# An antibody Fv against an Aeromonas lecithin retinol acyltransferase family protein

The target, a lecithin retinol acyltransferase family protein from Aeromonas: MPLLQPGDHLVSPRTGYQHHGLYLGDHQVIHYQGFSAGELSGQITITSLAEFCQEHDYHIQHHETRAYNREDSMDRAYSRLGETHYSTLFNNCEHFVLWCIVSPPM

The starting binder, a pair of antibody variable domains (Fv): VH: EVQLVQSGAEVKKPGESLKISCKGSGYDFTDSAIGWVRQMPGKGLEWMGIIFPLLNYIRYSPSFQGQVTISADKSITTAYLQWSSLKASDTAMYYCARLDYRNRDMYWGQGTLVTVSS VL: DIVMTQTPLSSPVTLGQPASISCRSSQSLLNQNGINYLSWLQQRPGQPPRLLIYDASNRASGVPDRFSGSGAGTDFTLKISRVEAEDVGVYYCMQNTTKGITFGGGTKVEIK

Folding the sequences together gives this model.
């Protein structure tokens, strides 16, 4: 596996979807937890890499163009830590990570 | 019950170093952030910086970057604010505040009065 | 940094009458999920600040219902429907966004 760097976009496959997170260093990942388990709500939380992966593999999704560098992406992620959301939208976890890296501020 | 207990008042001279503390109890110290706030005599609140102890993630207000050091020791659930060389203009009340990002709560310490005079 | 501007600087109020405090931010405090990350704090004389309102309009635990928050985006208001003697103190707005944490300059509420 390639060396992980803080600010990396992590993707871990599941049956029928992919789970997304932002690597913070020291084996910790910030992500929308809950939606990957089929729950109606989720919360942005920090977990271990092992808990993020749930016995699946992971890979780094590379971004050729970032609107936010690694430090800024992590700052954006921390600003939403603890946020809860009730949604039928799939990929809230992916949307959160992309918001940190490529989406401009609202 | 959530409590933040700060170290006692300090009387110091310019040029001396100082480290004040903020001990949290009644919650998981790594599940929240500690912010430091200055209040100069008769003045408003000024945000100095914040630490998320889990990963030692620290950010300073631009006005305080390079002026103070924020740190934490997870093993004793304590956050710190340090000066390497105090100035008379550092005379103020200093508060720590717990920012509970899971439920949006905020809890404040009692404050530490720092007096710096010749 | 997001600048928070409070008005008025001082609000002398007759007991039992309403008070209204304004806070304006230099940038929107509205998050992608529809939440405005604006808090109101109360600092009574000689005491540390305490949280009154979070997310622009939600009262913190133990805060009397005479306190209410409203507003969105860049314009926010704290109202005290009937000022009591214990409401004397300084009120601050506070924002907590990706730009860091900043406070308004404060509004002193006092009995005239």
């Amino acid at each position: 596996m390639p060396l992980l760097q803080p600010g990396d976009h992590l993707v871990s496959p599941r049956t029928g979807y992919q789970h997304h997170g932002l690597y913070l260093g020291d084996h910790q990942v910030i992500h929308y937890q809950g939606f990957s388990a089929g729950e109606l709500s989720g919360q942005i939380t920090i977990t271990s890499l092992a808990e993020f992966c749930q016995e699946h593999d992971y890979h780094i999704q590379h971004h050729e163009t970032r609107a936010y560098n690694r430090e800024d992406s992590m700052d954006r992620a921390y600003s939403r830590l603890g946020e809860t959301h009730y949604s039928t939208l799939f990929n809230n976890c992916e949307h959160f990570v992309l918001w940190c890296i490529v989406s401009p501020p609202m | 019950e959530v409590q933040l207990v700060q170290s006692g008042a300090e009387v110091k001279k310019p040029g001396e170093s100082l480290k004040i503390s903020c001990k949290g109890s009644g919650y998981d110290f790594t599940d929240s952030a500690i912010g430091w706030v200055r209040q100069m005599p008769g003045k408003g609140l000024e945000w100095m910086g914040i630490i998320f102890p889990l990963l030692n993630y620290i950010r300073y207000s631009p006005s305080f970057q390079g002026q103070v050091t924020i740190s934490a020791d997870k093993s004793i659930t304590t956050a710190y604010l340090q000066w390497s060389s105090l100035k008379a203009s550092d005379t103020a009340m200093y508060y720590c505040a717990r920012l509970d990002y899971r439920n949006r709560d905020m809890y404040w310490g009692q404050g530490t009065l720092v007096t710096v005079s010749s | 940094d997001i600048v928070m501007t409070q008005t008025p600087l001082s609000s002398p109020v007759t007991l039992g009458q309403p008070a209204s405090i304004s806070c304006r931010s230099s940038q929107s405090l509205l998050n992608q999920n529809g939440i405005n990350y604006l808090s109101w704090l109360q600092q009574r004389p000689g005491q540390p600040p305490r949280l009154l309102i979070y997310d622009a309009s939600n009262r913190a635990s133990g805060v009397p219902d005479r306190f209410s928050g409203s507003g969105a985006g860049t314009d926010f208001t704290l109202k005290i429907s009937r000022v009591e003697a214990e409401d004397v103190g300084v009120y601050y707005c506070m924002q907590n966004t990706t730009k860091g944490i900043t406070f308004g300059g404060g509004t002193k509420v006092e009995i005239k």

The site on the target has a helical part, comprising Glu71, Met74, Asp75, Tyr78, Ser79 and Arg80. Leu81 lies in the adjoining loop, and strands supply Gln28, Gln43, Ile46, Gly82, Glu83 and His85. The surface thus mixes charged, polar and nonpolar groups.

All structures and all changes in binding described here are predictions, not measurements. Each mutant is compared with the template, the best design up to that point, and scoring above it means better predicted binding. Binder residues are marked heavy-chain or light-chain and are numbered sequentially along each chain, not by an antibody scheme.

## The binding loops of the two chains

The first template is the starting design, whose placement on the target is uncertain. Heavy-chain Arg59Leu, in the binding loop CDR-H2, scores below it. The swap replaces a long, positively charged side chain with a shorter hydrocarbon. The mutant has no reliable placement either, so no particular contact can be blamed.

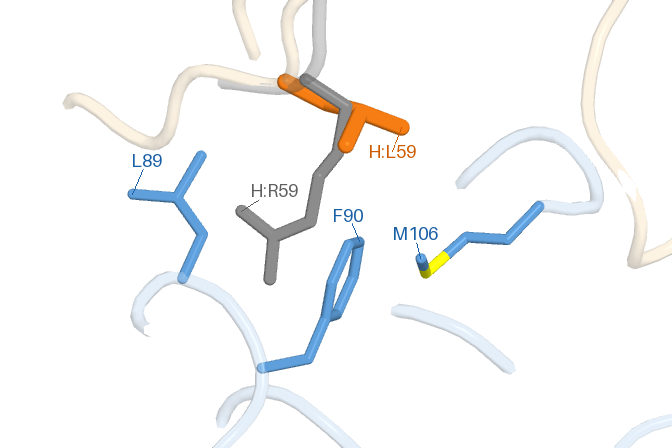
Heavy-chain Arg59Leu is shown with the old binder laid onto the new pose, the old side chain gray, the new one orange, and target Leu89, Phe90 and Met106 blue. Each close-up shows one of several predicted models, with close polar atoms joined by dashes; some don't hold up in repeat predictions, and the text doesn't count them.

Light-chain Tyr37Asn, in CDR-L1, also scores below the template. Asparagine can still form hydrogen bonds, but it lacks the ring and reach of tyrosine. With both poses unsettled, it is unclear which loss matters.

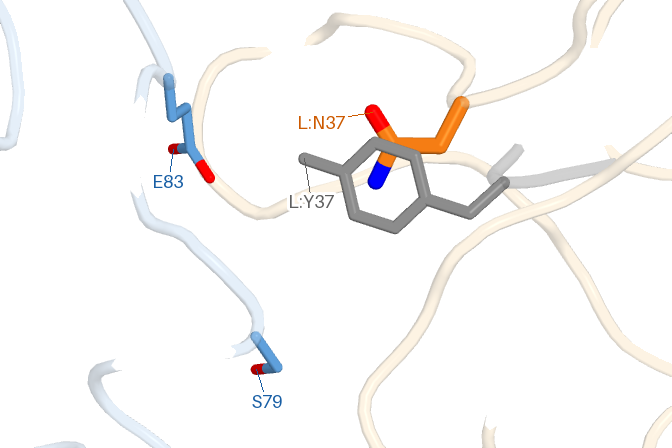
Light-chain Tyr37Asn appears with target Ser79 and Glu83.

In CDR-H2, heavy-chain Leu55Val gives a mutant that scores below the template. The side chain stays nonpolar but becomes shorter and branches nearer the backbone. No dependable contacts explain the result.

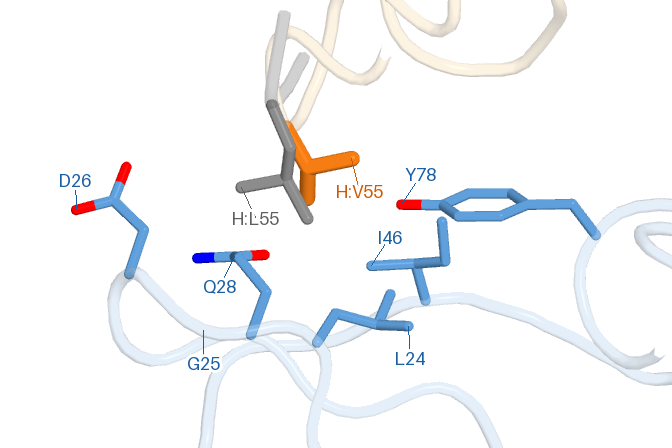
Heavy-chain Leu55Val is drawn with target Leu24, Gln28, Ile46 and Tyr78.

Heavy-chain Arg59Tyr and light-chain Thr98Val, the latter in CDR-L3, together score below the template. One swap trades a charge for an aromatic ring, the other a hydroxyl for a methyl group. The pose stays uncertain, and their effects cannot be separated.

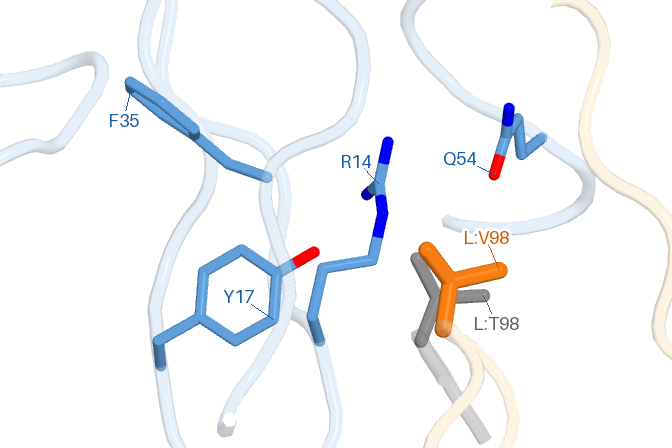
Light-chain Thr98Val is shown near target Arg14, Tyr17, Phe35 and Gln54, with the old binder laid onto the new pose.

A mutant combining heavy-chain Tyr57Leu in CDR-H2 with heavy-chain Tyr101Ile in CDR-H3 scores below the template. Each loop gives up a ring and a hydroxyl. Without a trustworthy pose, either swap or both could be responsible.

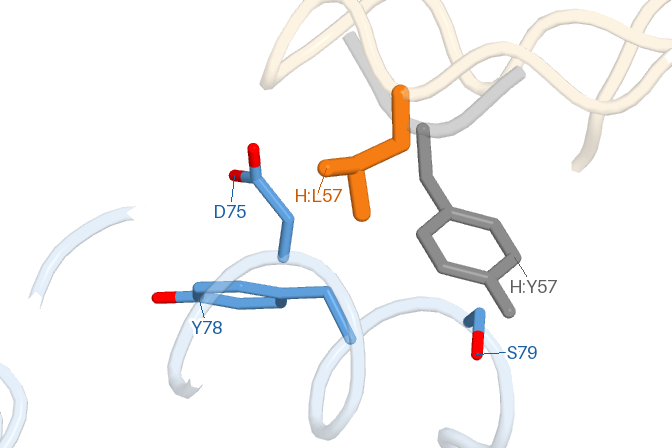
Heavy-chain Tyr57Leu appears with target Asp75, Tyr78 and Ser79, the old binder overlaid on the new pose.

On its own, heavy-chain Tyr57Leu again scores below the template. Leucine is therefore a poorer fit than tyrosine even with CDR-H3 intact, although the complex is too ill defined to show why.

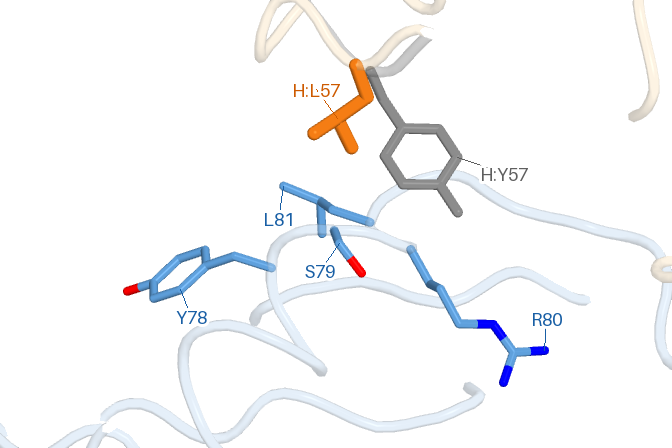
Target Tyr78, Ser79, Arg80 and Leu81 accompany heavy-chain Tyr57Leu, with the old binder laid onto the new pose.

Pairing heavy-chain Arg59Asp with light-chain Asn33Asp, in CDR-L1, yields a mutant that scores below the template. Both swaps make the binder more negative, which might suit the site's acidic residues poorly, but no reliable pose supports that inference.

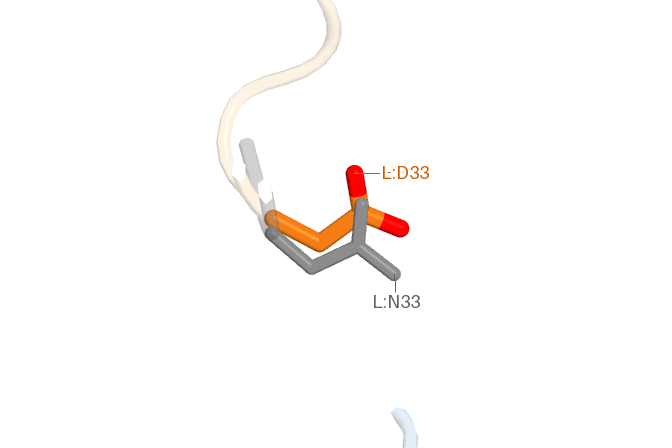
Light-chain Asn33Asp is shown with the old binder laid onto the new pose and no target residue close enough to draw.

Heavy-chain Leu55Asn scores below the template. It puts a polar amide in place of a hydrocarbon of similar size, and its surroundings remain too uncertain for a structural explanation.

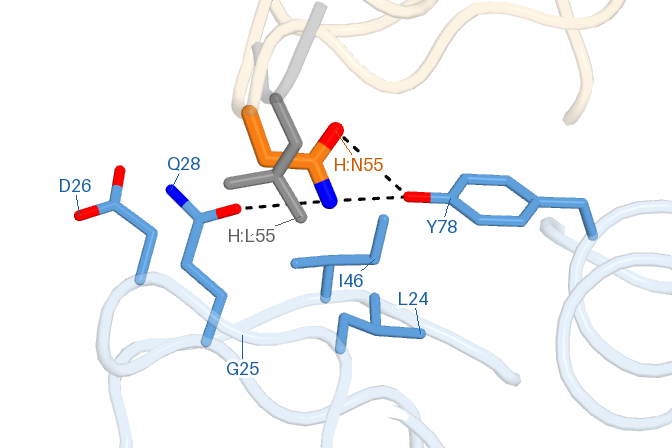
Heavy-chain Leu55Asn is drawn with target Leu24, Gln28, Ile46 and Tyr78.

With heavy-chain Tyr57Met and Arg59Ala, the binder scores below the template. CDR-H2 loses a ring, a charge and both side chains' polar groups at once. Neither swap can be singled out, and the placement is again doubtful.

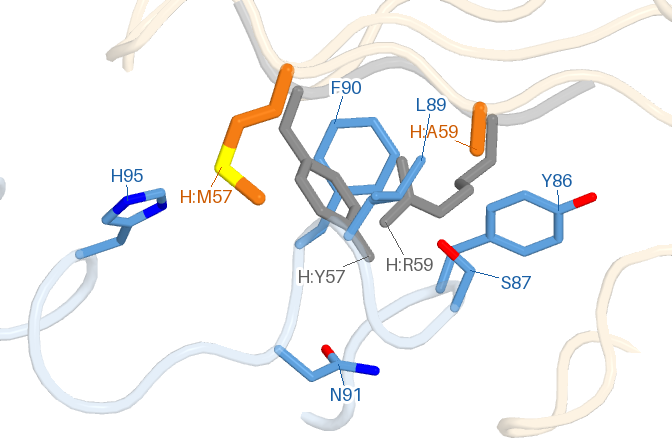
Heavy-chain Tyr57Met and Arg59Ala appear with target Tyr86, Leu89, Phe90 and His95, the old binder overlaid on the new pose.

Heavy-chain Leu55Asn combined with light-chain Gln32Asp, in CDR-L1, scores below the template, which is still the starting design. The heavy-chain swap is already unfavorable alone and the pose is unresolved, so this mutant says little about the aspartate.

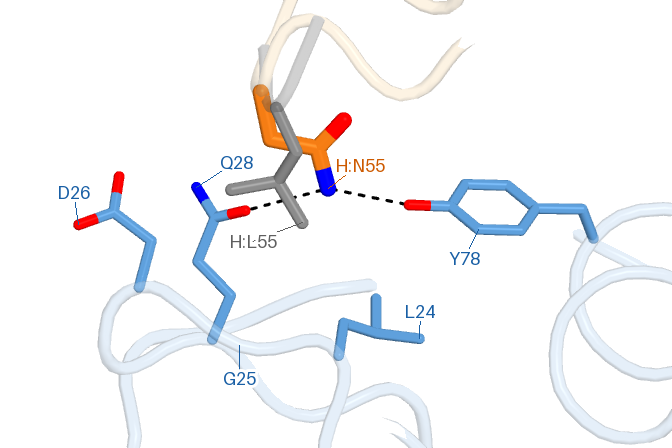
Heavy-chain Leu55Asn is shown with target Leu24, Asp26, Gln28 and Tyr78.

## CDR-L1 and the target helix

Light-chain Asn31Arg, in CDR-L1, scores above the template and takes its place. The complex now has a defined pose, in which the arginine forms a hydrogen bond to the backbone of target Ser79. Arginine reaches much farther than asparagine and carries several hydrogen-bond donors, which may help it locate the loop against the helix. The earlier pose is too uncertain to say what the asparagine contributes.

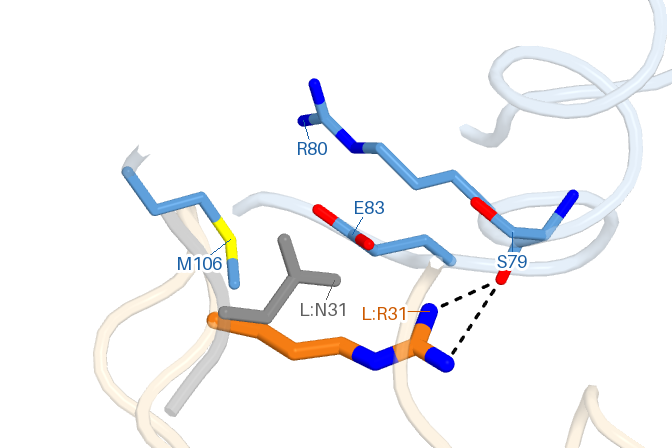
Light-chain Asn31Arg appears with target Ser79, Arg80, Glu83 and Met106.

## The helix face and neighboring strands

On the template that now carries light-chain Arg31, heavy-chain Tyr57Leu scores far below its parent. The tyrosine forms a hydrogen bond to target Asp75 and lies against both Asp75 and Tyr78. Leucine offers neither a hydroxyl for the carboxylate nor a flat aromatic face, and the mutant can no longer be placed reliably. The tyrosine seems to act as an anchor, consistent with the same swap's result in the starting design.

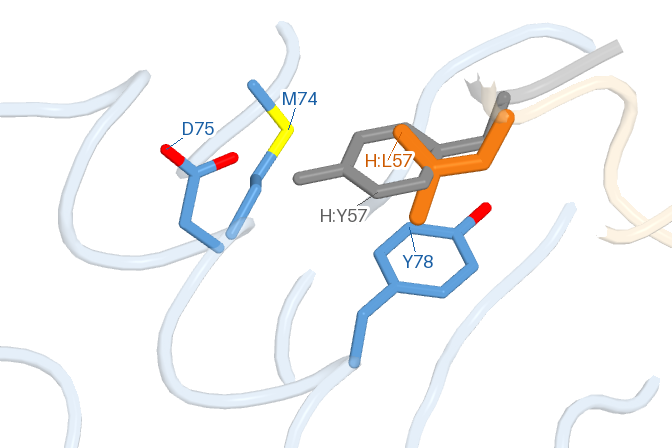
Heavy-chain Tyr57Leu is shown with target Met74, Asp75 and Tyr78, the mutant laid onto the template's pose.

Light-chain Asn33Lys likewise scores far below the template. The asparagine rests against target Glu83 and His85, whereas the lysine mutant has no settled pose. A positive charge near a glutamate looks attractive, but lysine may simply be too long for a place that accommodates a compact amide.

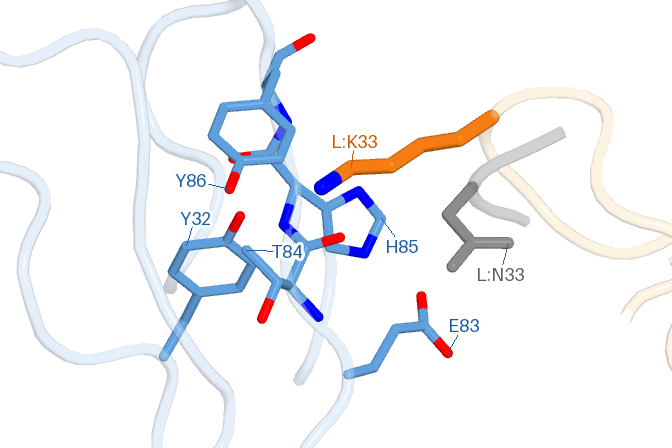
Light-chain Asn33Lys appears with target Tyr32, Glu83, His85 and Tyr86, the mutant overlaid on the template's pose.

In CDR-H3, heavy-chain Arg102Gly produces a mutant scoring far below the template. The arginine lies against target Gln43, and with glycine the pose becomes uncertain. That contact alone hardly explains so large a drop. Glycine also frees the backbone, so a loss of loop shape may contribute.

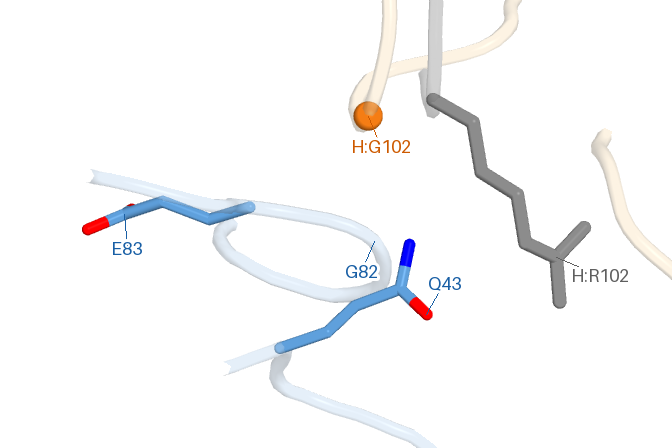
Heavy-chain Arg102Gly is drawn with target Gln43, Gly82 and Glu83.

## The light-chain loops around target Ser79 and Arg80

Light-chain Gln32Asp together with light-chain Lys99Leu, in CDR-L3, scores far above the template, and both swaps are carried forward. The glutamine lies against target Arg80 and Trp99, while the aspartate replacing it forms a salt bridge with Arg80. The lysine has no consistent partner, but the leucine settles against target Asp75, Tyr78 and Ser79. Charge pairing and added cover for the helix are both plausible gains, and neither swap is tested alone.

Neighboring contacts shift too. Heavy-chain Tyr57 now meets target Met74, and light-chain Thr98 loses touch with target Ser79. Light-chain Arg31 gains a hydrogen bond to that serine but also comes close to the like charge of target Arg80, a repulsion that the new aspartate may soften.

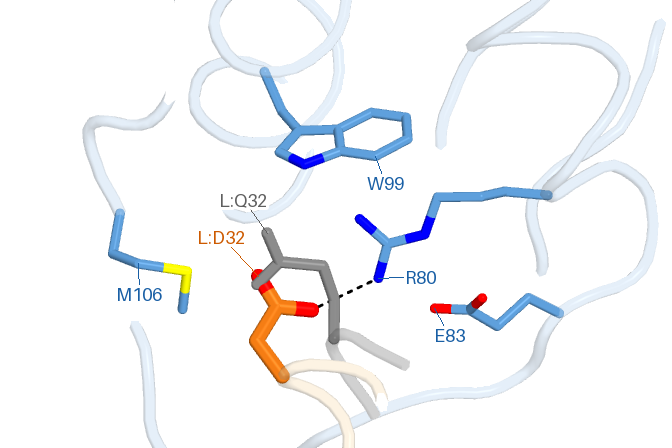
Light-chain Gln32Asp is shown with target Arg80, Glu83, Trp99 and Met106.

## CDR-H2 around target Asp75 and Tyr78

Heavy-chain Arg59Gln scores below this new template. The arginine lies against target Asp75 and forms a salt bridge with it, while the shorter, neutral glutamine only grazes that residue. Loss of the charge pair is the likely cause. The earlier leucine, tyrosine, aspartate and alanine mutants agree, although their poses are uncertain and all but the leucine mutant carry a second swap.

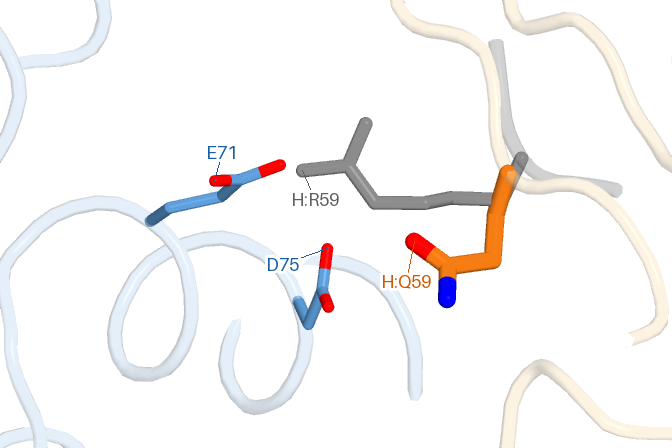
Heavy-chain Arg59Gln appears with target Glu71 and Asp75.

The heavy-chain Leu55Trp mutant scores far below the template. Leucine contacts target Leu24 and Gln28, whereas tryptophan lies against target Ile46, Tyr78 and Leu81. These look like suitable partners for an indole ring, so the contacts alone do not explain the drop. The ring's bulk may disturb the seating of the rest of CDR-H2.

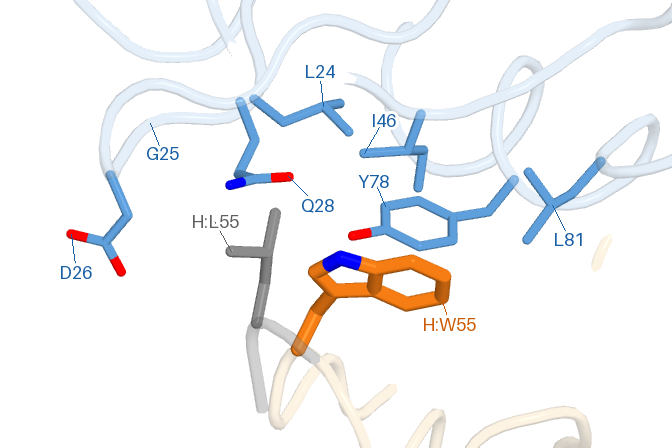
Heavy-chain Leu55Trp is drawn with target Leu24, Gln28, Ile46, Tyr78 and Leu81.

Heavy-chain Leu55Thr scores above the template and is kept. Threonine gives up leucine's contacts with target Leu24 and Gln28, instead touching target Ile46 and forming a hydrogen bond to target Tyr78. Its methyl group suits a nonpolar neighbor, and its hydroxyl suits that of the tyrosine. The combination may be what counts, since valine has the shape without the hydroxyl and asparagine has polarity without the methyl. Those two swaps belong to the starting template, however, so the comparison is indirect.

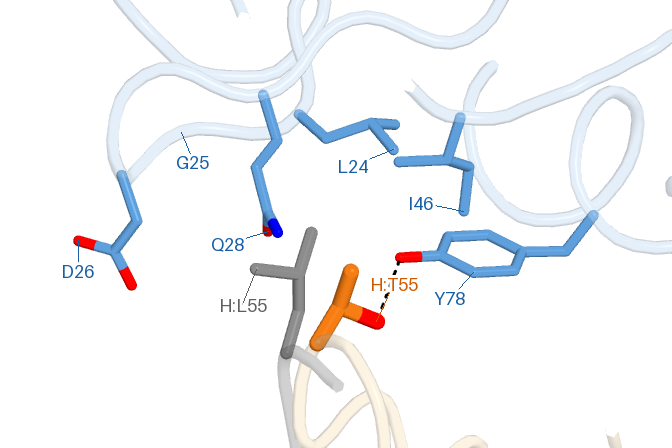
Heavy-chain Leu55Thr is shown with target Leu24, Gln28, Ile46 and Tyr78.

## The interface as a whole

The best design in the series carries heavy-chain Leu55Thr and light-chain Asn31Arg, Gln32Asp and Lys99Leu. It scores far above the starting design, and its interface is predicted with confidence.

Its sequence: VH: EVQLVQSGAEVKKPGESLKISCKGSGYDFTDSAIGWVRQMPGKGLEWMGIIFPLTNYIRYSPSFQGQVTISADKSITTAYLQWSSLKASDTAMYYCARLDYRNRDMYWGQGTLVTVSS VL: DIVMTQTPLSSPVTLGQPASISCRSSQSLLRDNGINYLSWLQQRPGQPPRLLIYDASNRASGVPDRFSGSGAGTDFTLKISRVEAEDVGVYYCMQNTTLGITFGGGTKVEIK

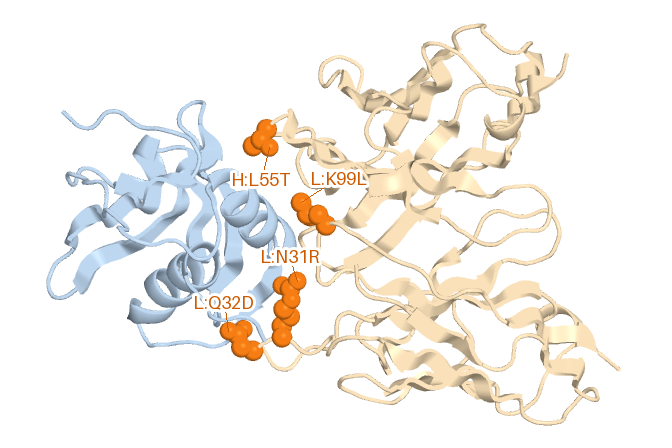
The whole complex is shown with the target pale blue, the binder pale orange, and the side chains that differ from the start as orange spheres.

Along the target helix, the predictions favor a tyrosine at heavy-chain position 57 and an arginine at heavy-chain position 59. The tyrosine covers target Met74 and Tyr78 and forms hydrogen bonds to the Asp75 side chain and the backbone of Glu71 and Asp75, while the arginine pairs with the charge of Asp75. Heavy-chain position 55 is best served by a small hydroxyl-bearing side chain that reaches target Ile46 and Tyr78.

Nonpolar contacts surround these polar ones in the model. Light-chain Leu99 covers target Asp75, Tyr78 and Ser79. Heavy-chain Phe52 meets target Tyr78 and Leu81, heavy-chain Leu54 meets target Ile46, and heavy-chain Tyr101 meets target Leu81. No single swap establishes how much any of these contributes.

In CDR-L1, the predictions favor light-chain Asp32 opposite target Arg80, at least in company with light-chain Leu99. They also favor light-chain Arg31, which in the best design lies against target Arg80 despite their like charges. Target Glu83 takes hydrogen bonds from neutral donors, light-chain Asn33 and Tyr37, and the asparagine also touches target His85.

The swaps to avoid, on these predictions, are those that remove the tyrosine at heavy-chain 57 or light-chain 37, or the positive charge at heavy-chain 59. Tryptophan at heavy-chain 55, lysine at light-chain 33 and glycine at heavy-chain 102 are all strongly disfavored. The binder that the predictions prefer answers target Asp75 and Arg80 with opposite charges and covers the patch around Tyr78 without crowding it.